# Antibody Fv variants against bacterial polyribonucleotide nucleotidyltransferase

Target, bacterial polyribonucleotide nucleotidyltransferase: MKIAATDGDKAQHAIRRIEEITAEIEVGRIYNGKVTRIVDFGAFVAIGGGKEGLVHISQIADKRVEKVTDYLQMGQEVPVKVLEVDRQGRVRLSIKEATEQTPSAAAPEAPAAEQGE

Starting Fv, numbered sequentially along each chain: VH: QVQLVQSGAEVKKPGASVKVSCKGSGYNFRLFVIHWVRQAPGQRLEWIGEIDPSNGKPYYNQKFKGRVTLTVDISASTAYMELSSLRSEDTAVYYCARLDLWVGLPSDGGVWGQGTLVTVSS VL: DVVMTQSPLSLPVTPGEPASISCRSSQSLVDSQGSNFLNWYLQKPGQSPQLLIYGASNRASGVPDRFSGSGSGTDFTLKISRVEAEDVGVYYCMQFLSRPITFGQGTKVEIK

Structure prediction before any mutation:
């Protein structure tokens, strides 16, 4: 691939972009995700490099979640842990387990729903 | 090689309960939601609910609220569906399934158990 | 609940001829990104259901190209371009946008 560098800043951004796209997703790793789609069964979450995973509603919090929108909103940034990656590149994610694995430094704030009242 | 194997057929009287098992193999059982679906003779498929094996959290079709209980035994890689206060209209084949409910990537179709016939007769 | 309505409910076909099955939902199944939360299943005699079409129009792995799906929103169609003997069974549409997951009544395809 040829990178058309009009200046050094553009070349540097393109190189970082390529490195992000080529990085493999690691099972067990926590990523900073962004909610891209909300459905009754959970949320789809972008985790970088053009990759997206699913957080099932049961994986949002330790307590029972009845509605995804009570805890998540479109565009929300949230840490997610990779539970599984299948051969088709489908990524299963957990918000609950990302919170449990990030000790004192990532004590979770209440979901944005409390601020939206 | 992913398989879901269900317990055998059962005959029950009205008012009784039935507990159907669904043993998963060939994959990490705790990571995949198990759905339960039934089909009465000549009738459409009907979703009963789902359960996340990793935490035991079930979600039910409200039609069955109060009569159905979904549970898991992680150590046995087995999900269970218990239906109580049985009626003759509960006669059906009951399926467990890993439904593959994605919208952005190819689907490989999921995995269904072989079905368990439950007959409710007086 | 989202009501799924199929027509016809019975579809006798001559081998080699096309078949077409309609599925209508009581509410839209397309999201803001254009994805349709609708799948088609075939249940052959004595078997568990198997996925044919996901996302309204995409063939599942291993499904012959004589099967195709189309439609968006509330109206969906499954077509079999040339029916073969192994295609007999009951065809179901299923929506999974809203809980509970709901299925159509089924369309029984049989050789006449």
């Amino acid at each position: 691939m040829k990178i058309a560098a009009t200046d050094g800043d553009k070349a540097q951004h393109a190189i970082r972009r390529i490195e992000e796209i080529t990085a493999e997703i690691e099972v067990g790793r926590i990523y900073n995700g962004k909610v891209t789609r909300i459905v009754d069964f959970g949320a789809f979450v972008a985790i970088g490099g053009g990759k997206e995973g699913l957080v099932h509603i049961s994986q949002i919090a330790d307590k029972r979640v009845e509605k995804v929108t009570d805890y998540l909103q479109m565009g929300q940034e949230v840490p997610v842990k990779v539970l599984e990656v299948d051969r088709q590149g489908r990524v299963r994610l957990s918000i609950k387990e990302a919170t449990e694995q990030t000790p004192s430094a990532a004590a979770p704030e209440a979901p944005a729903a409390e601020q939206g009242e | 090689q992913v398989q879901l194997v269900q317990s055998g057929a059962e005959v029950k009287k009205p008012g009784a309960s039935v507990k159907v098992s669904c043993k998963g193999s060939g994959y990490n059982f705790r990571l995949f939601v198990i759905h339960w679906v039934r089909q009465a003779p000549g009738q459409r498929l009907e979703w009963i609910g789902e359960i996340d094996p990793s935490n035991g959290k079930p979600y039910y079709n409200q039609k069955f609220k109060g009569r159905v209980t979904l549970t898991v035994d992680i150590s046995a890689s087995t999900a269970y569906m218990e239906l109580s206060s049985l009626r003759s209209e509960d006669t059906a084949v009951y399926y467990c399934a890993r439904l593959d409910l994605w919208v952005g990537l190819p689907s490989d179709g999921g995995v269904w158990g072989q079905g368990t016939l439950v007959t409710v007769s007086s | 609940d989202v009501v799924m309505t199929q027509s016809p409910l019975s579809l006798p076909v001559t081998p080699g001829e096309p078949a077409s099955i309609s599925c209508r939902s009581s509410q839209s199944l397309v999201d803001s990104q254009g994805s349709n939360f609708l799948n088609w299943y075939l249940q052959k005699p004595g078997q568990s259901p198997q996925l044919l079409i996901y996302g309204a129009s995409n063939r599942a792995s291993g499904v012959p190209d004589r099967f195709s799906g189309s439609g968006s929103g509330t109206d969906f169609t499954l077509k079999i371009s040339r029916v073969e003997a192994e295609d007999v069974g009951v065809y179901y549409c299923m929506q999974f946008l809203s809980r509970p997951i709901t299925f159509g009544q089924g369309t029984k395809v049989e050789i006449k």

All structures and outcomes here are computed rather than measured, with each variant assessed at its predicted interface.

## Step 1: heavy-chain D52T

Threonine replaces heavy-chain Asp52 in CDR-H2, which rests against target Ser58 and hydrogen-bonds to it and Gln59. The variant ranks far worse than the starting Fv, which remains the working design. No reliable binding mode emerges, perhaps because threonine cannot reproduce the carboxylate's hydrogen bonds.

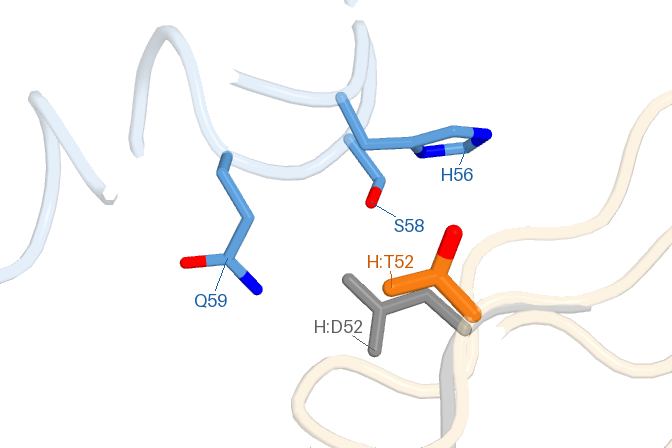
Heavy-chain D52T overlaid on the earlier pose, with the old side chain gray, the new one orange, and target His56, Ser58 and Gln59 blue. Here and below, any dashes link polar atoms that lie close in one sampled model; the text follows the consensus of the predictions, so the two can differ.

## Step 2: heavy-chain D108N + light-chain S35F

Heavy-chain Asp108 (CDR-H3) forms a salt bridge with target Arg90, and light-chain Ser35 (CDR-L1) grazes target Arg37. With asparagine and phenylalanine there, predicted affinity is far lower, and both edits are dropped. The complex is too uncertain to show whether lost charge or added bulk matters.

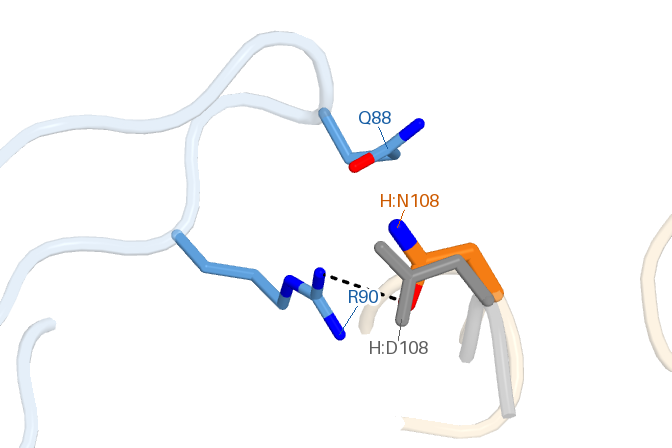
Heavy-chain D108N with target Gln88 and Arg90.

## Step 3: heavy-chain E50D + L105Y

Heavy-chain Glu50 (CDR-H2) touches target Phe41 and hydrogen-bonds to His56, while heavy-chain Leu105 (CDR-H3) lies against target Arg90. The double edit ranks far worse and is discarded. The Fv cannot be placed reliably; aspartate's shorter reach, tyrosine's larger size or both could be responsible.

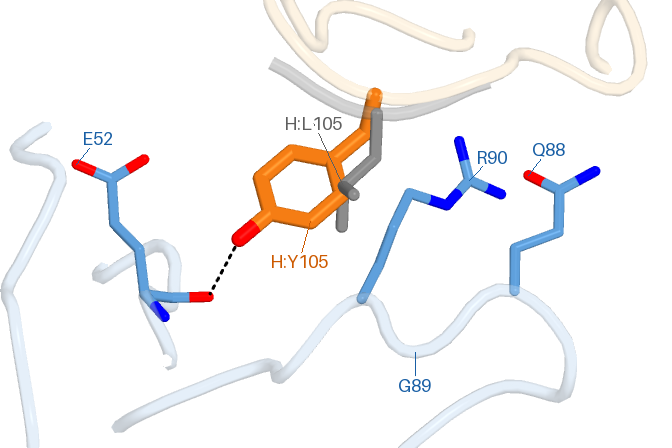
Heavy-chain L105Y with target Glu52, Gln88, Gly89 and Arg90.

## Step 4: heavy-chain L31F + light-chain S98G

Heavy-chain Leu31 (CDR-H1) sits against target Leu83 and Glu84, and light-chain Ser98 (CDR-L3) brushes target Asp40. Replacing both gives much lower predicted affinity, so the working design stands. Without a dependable model, contacts offer no explanation, and this step does not separate the edits.

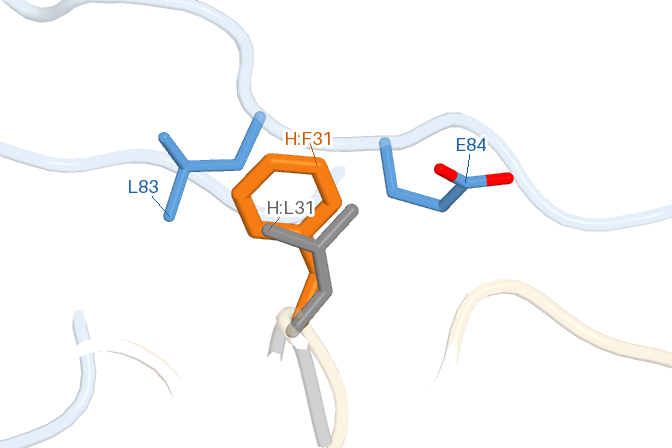
Heavy-chain L31F with target Leu83 and Glu84.

## Step 5: light-chain F37Y

This edit adds a hydroxyl to light-chain Phe37 (CDR-L1), which leans on target Val39. The variant ranks better and becomes the working design. Tyrosine keeps the same aromatic packing, so the contacts do not explain the gain.

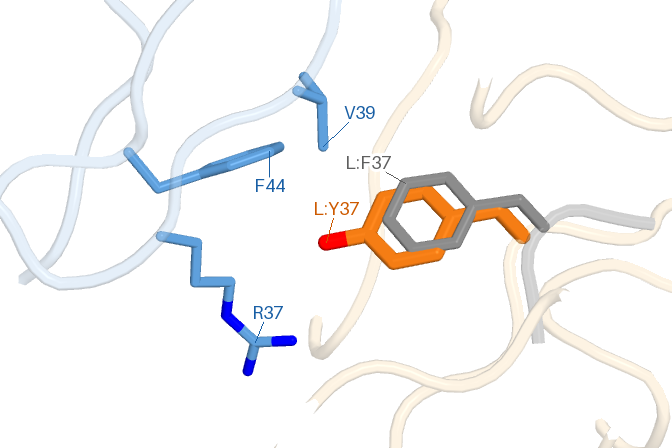
Light-chain F37Y with target Arg37, Val39 and Phe44.

## Step 6: light-chain L97D

Light-chain Leu97 (CDR-L3), in marginal contact with target Val39 and Asp40, becomes aspartate. Predicted affinity is far lower, and leucine stays. No trustworthy complex results; a carboxylate may be poorly suited to a spot beside a hydrophobic side chain and another acid.

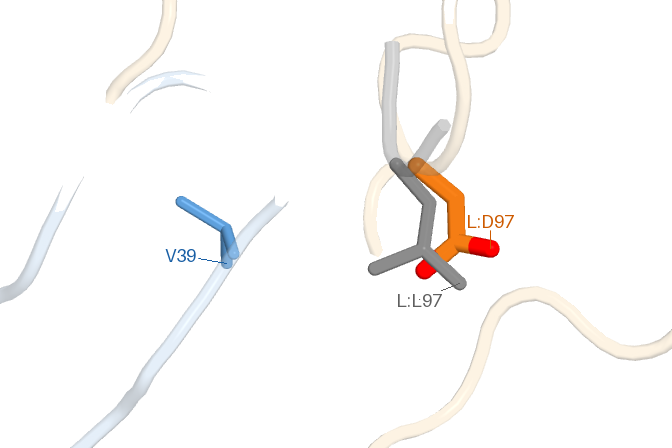
Light-chain L97D with target Val39.

## Step 7: light-chain Y37L

Leucine replaces light-chain Tyr37, whose ring meets target Val39. This ranks worse and is not kept. Leucine still reaches Val39, and heavy-chain Asp108 gains contact with target Gln88, but light-chain Arg99 loses its hydrogen bond to the target Glu66 backbone. A flat ring probably fits this site better than a branched chain.

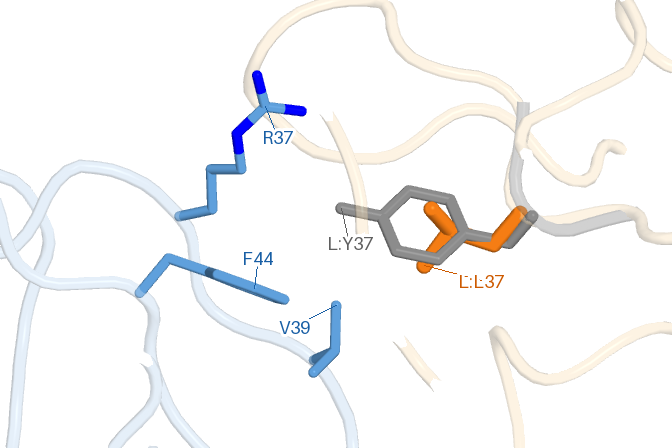
Light-chain Y37L with target Arg37, Val39 and Phe44.

## Step 8: heavy-chain K57I

Heavy-chain Lys57 (CDR-H2) touches target Ser58 and hydrogen-bonds to the target backbone at Ala61, Asp62 and Lys63. With isoleucine, predicted affinity is higher, and the edit is carried forward. The new side chain trades those contacts for packing against target Arg64. A nonpolar neighbor plausibly suits that arginine better than another positive charge.

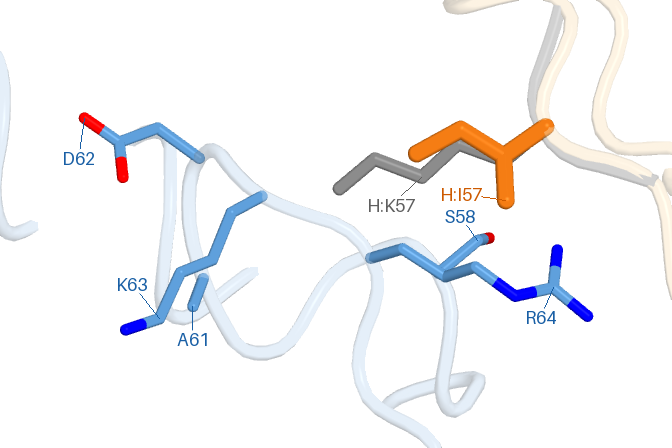
Heavy-chain K57I with target Ser58, Ala61, Asp62, Lys63 and Arg64.

## Step 9: light-chain S35E

Light-chain Ser35, which now hydrogen-bonds to target Arg37, becomes glutamate. The ranking is essentially unchanged, and serine is retained. Glutamate only skims Arg37, and the backbone hydrogen bond between light-chain Leu97 and target Asp40 disappears. No salt bridge forms, which may be why the opposite charge brings no benefit.

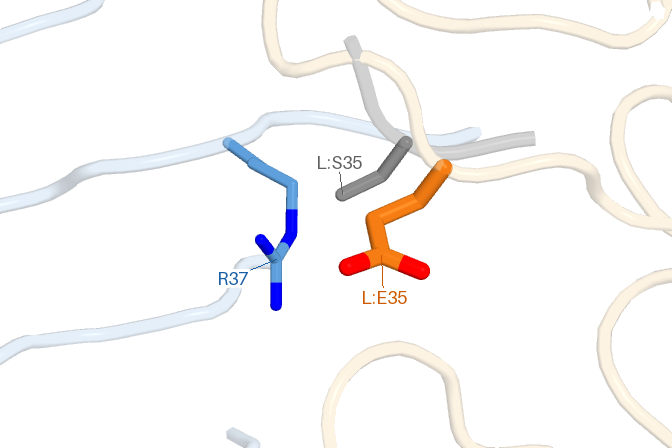
Light-chain S35E with target Arg37.

## Step 10: heavy-chain W102Y

Tyrosine replaces heavy-chain Trp102 (CDR-H3), which nestles among target Phe44, Gly53, Leu54, Arg90 and Val91. Predicted affinity is about the same, so tryptophan stays. Tyrosine keeps these partners except Gly53 and hydrogen-bonds to the Val91 backbone, while light-chain Arg99 gains a hydrogen bond to the target Asp40 backbone. The polar gains may offset the smaller ring.

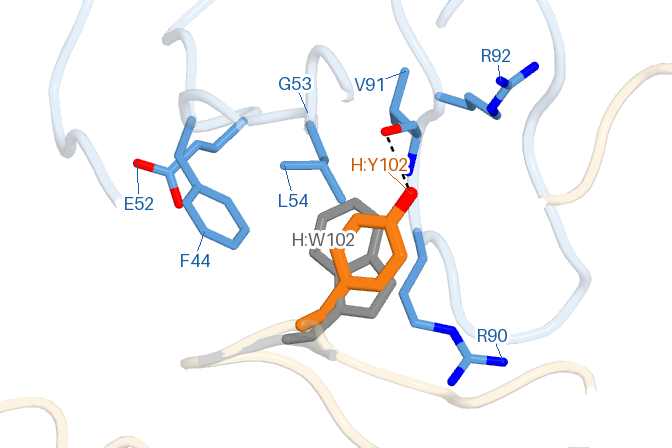
Heavy-chain W102Y with target residues including Phe44, Gly53, Leu54, Arg90 and Val91.

## Step 11: heavy-chain E50I + S107L

Heavy-chain Glu50 hydrogen-bonds to target His56, and heavy-chain Ser107 (CDR-H3) scarcely reaches target Arg90. Making both hydrophobic ranks worse, and neither edit is adopted. Ile50 packs against target Phe41 and Leu107 against Arg90, while light-chain Arg99 gains a salt bridge with target Asp40. Losing the His56 bond may outweigh these additions, though neither edit is tested alone.

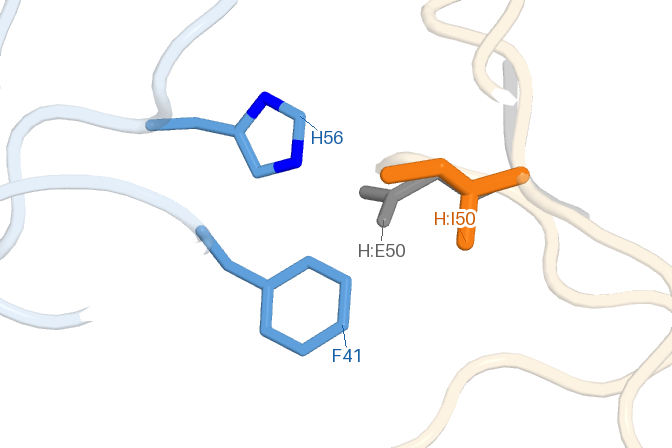
Heavy-chain E50I with target Phe41 and His56.

## Step 12: heavy-chain L31F

Heavy-chain Leu31, against target Leu83 and Glu84, becomes phenylalanine with no accompanying edit. The variant ranks about level with the working design and does not replace it. The ring keeps the same partners. This suggests that the drop in step 4 arises from light-chain S98G or the combination, although the background differs.

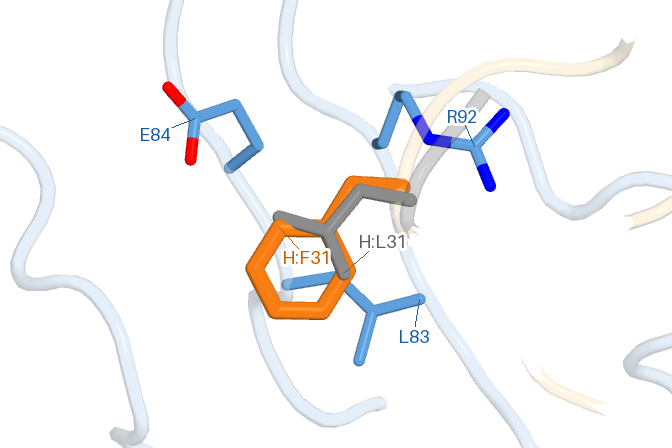
Heavy-chain L31F with target Leu83, Glu84 and Arg92.

## Step 13: heavy-chain D52S + light-chain Y37G

These edits shorten heavy-chain Asp52, hydrogen-bonded to target Ser58 and Gln59, and remove the light-chain Tyr37 ring from target Val39. Predicted affinity is much lower, and the pair is rejected. The binding mode is uncertain. Both edits could contribute, since each position is sensitive to single substitutions.

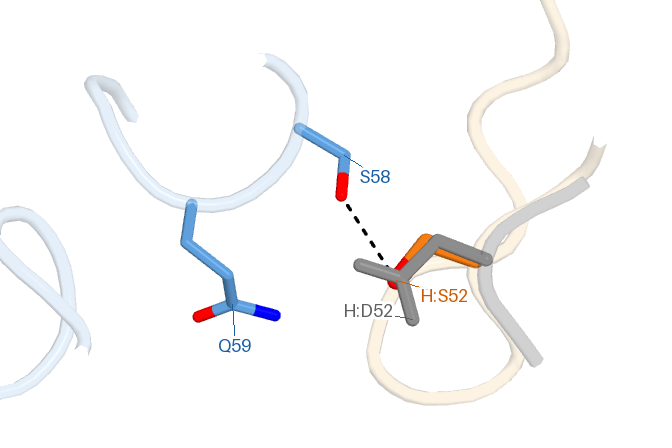
Heavy-chain D52S with target Ser58 and Gln59.

## Step 14: heavy-chain D52E

Glutamate keeps the charge of heavy-chain Asp52 but lengthens the side chain that engages target Ser58 and Gln59. It ranks worse, leaving aspartate in place. Glu52 still touches Ser58 but loses the hydrogen bonds, suggesting that the carboxylate needs precise placement.

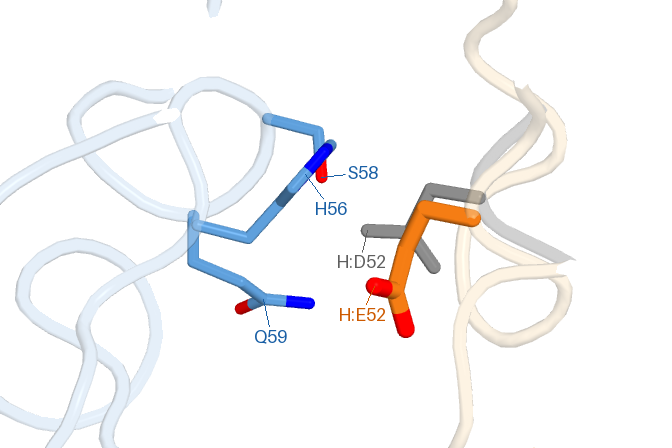
Heavy-chain D52E with target His56, Ser58 and Gln59.

## Step 15: heavy-chain L31Q + D100G

Heavy-chain Leu31 contacts target Leu83 and Glu84, and heavy-chain Asp100 (CDR-H3) forms a salt bridge with target Arg90. Together the edits give lower predicted affinity and are set aside. Gln31 keeps Leu83, loses Glu84 and hydrogen-bonds through its backbone to target Arg92, while Gly100 hardly meets Arg90. Heavy-chain Val103 also leaves target Phe44. The lost packing and salt bridge may outweigh the relief of a like-charge pairing between heavy-chain Arg98 and target Arg92, but each edit's share is unknown.

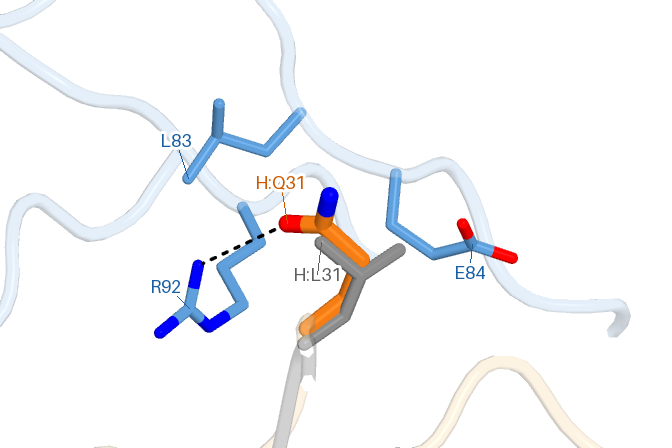
Heavy-chain L31Q with target Leu83, Glu84 and Arg92.

## Step 16: heavy-chain L31V + F32Y

In CDR-H1, heavy-chain Leu31 covers target Leu83 and Glu84, and heavy-chain Phe32 lies against target Glu84 and Arg92. The valine and tyrosine pair ranks better and joins the working design. Both retain their packing, and Tyr32 adds a hydrogen bond to Glu84. Heavy-chain Ile57 and Tyr59 gain contact with target Ser58, as does heavy-chain Asp108 with target Gln88, and heavy-chain Arg98 no longer crowds target Arg92. The new bond and reduced repulsion are plausible causes, though neither edit is isolated.

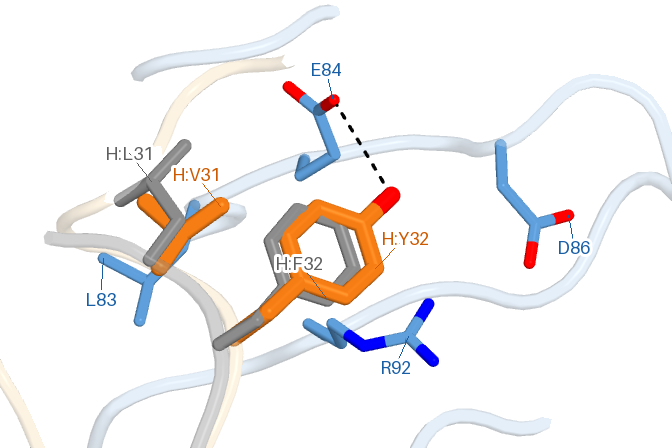
Heavy-chain L31V + F32Y with target Leu83, Glu84, Asp86 and Arg92.

## Step 17: light-chain S35Y

Tyrosine replaces light-chain Ser35, a hydrogen-bond partner of target Arg37. Predicted affinity is higher, and the edit is kept. Tyr35 only grazes Arg37. Heavy-chain Asp108 exchanges its salt bridge with target Arg90 for a hydrogen bond to target Gln88, and heavy-chain Trp102 loses contact with target Gly53. These mixed changes do not clearly explain the improvement.

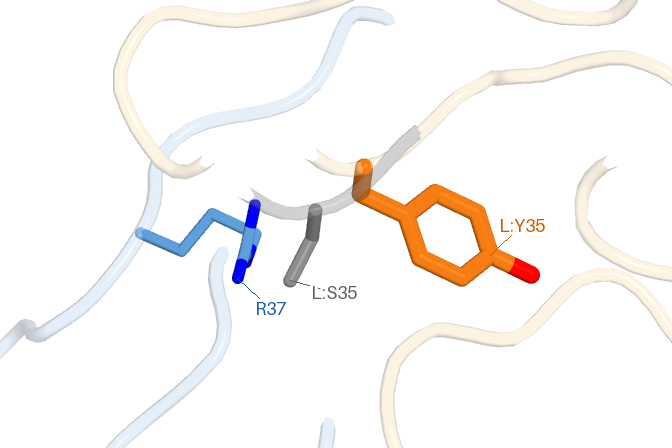
Light-chain S35Y with target Arg37.

## Heavy-chain L31V + F32Y + K57I with light-chain S35Y + F37Y

The best design overall carries these five edits, ranks far better than the start and has a confidently predicted interface.

Final Fv: VH: QVQLVQSGAEVKKPGASVKVSCKGSGYNFRVYVIHWVRQAPGQRLEWIGEIDPSNGIPYYNQKFKGRVTLTVDISASTAYMELSSLRSEDTAVYYCARLDLWVGLPSDGGVWGQGTLVTVSS VL: DVVMTQSPLSLPVTPGEPASISCRSSQSLVDSQGYNYLNWYLQKPGQSPQLLIYGASNRASGVPDRFSGSGSGTDFTLKISRVEAEDVGVYYCMQFLSRPITFGQGTKVEIK

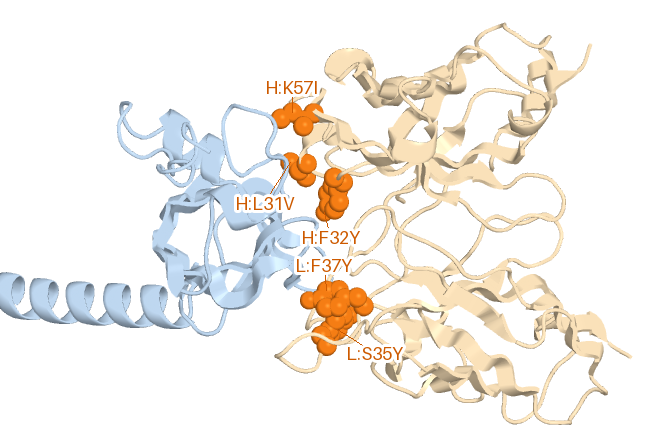
The final complex, with the target pale blue, the Fv pale orange and side chains that differ from the start as orange spheres.

In heavy-chain CDR-H2, the predictions favor Asp52 for hydrogen bonding to target Ser58 and Gln59, nonpolar Ile57 beside target Arg64, and probably Glu50 facing target His56. In CDR-H1, they favor a hydrophobic residue at 31 against target Leu83, together with Tyr32 bonding to target Glu84. Heavy-chain position 102 accepts either tryptophan or tyrosine in the patch formed by target Phe44, Leu54 and Val91.

On the light chain, the predictions favor an aromatic residue at 37 over target Val39, preferably tyrosine, and also tyrosine at 35, for unclear reasons. Light-chain Asp31 and Arg99 form salt bridges with target Arg37 and Asp40, respectively, though no edit tests them.

The predictions disfavor reshaping heavy-chain Asp52, removing the ring at light-chain 37 and placing aspartate at light-chain 97. Glycine at light-chain 98 or heavy-chain 100, asparagine at heavy-chain 108 and tyrosine at heavy-chain 105 also look unfavorable, but that evidence comes only from paired edits.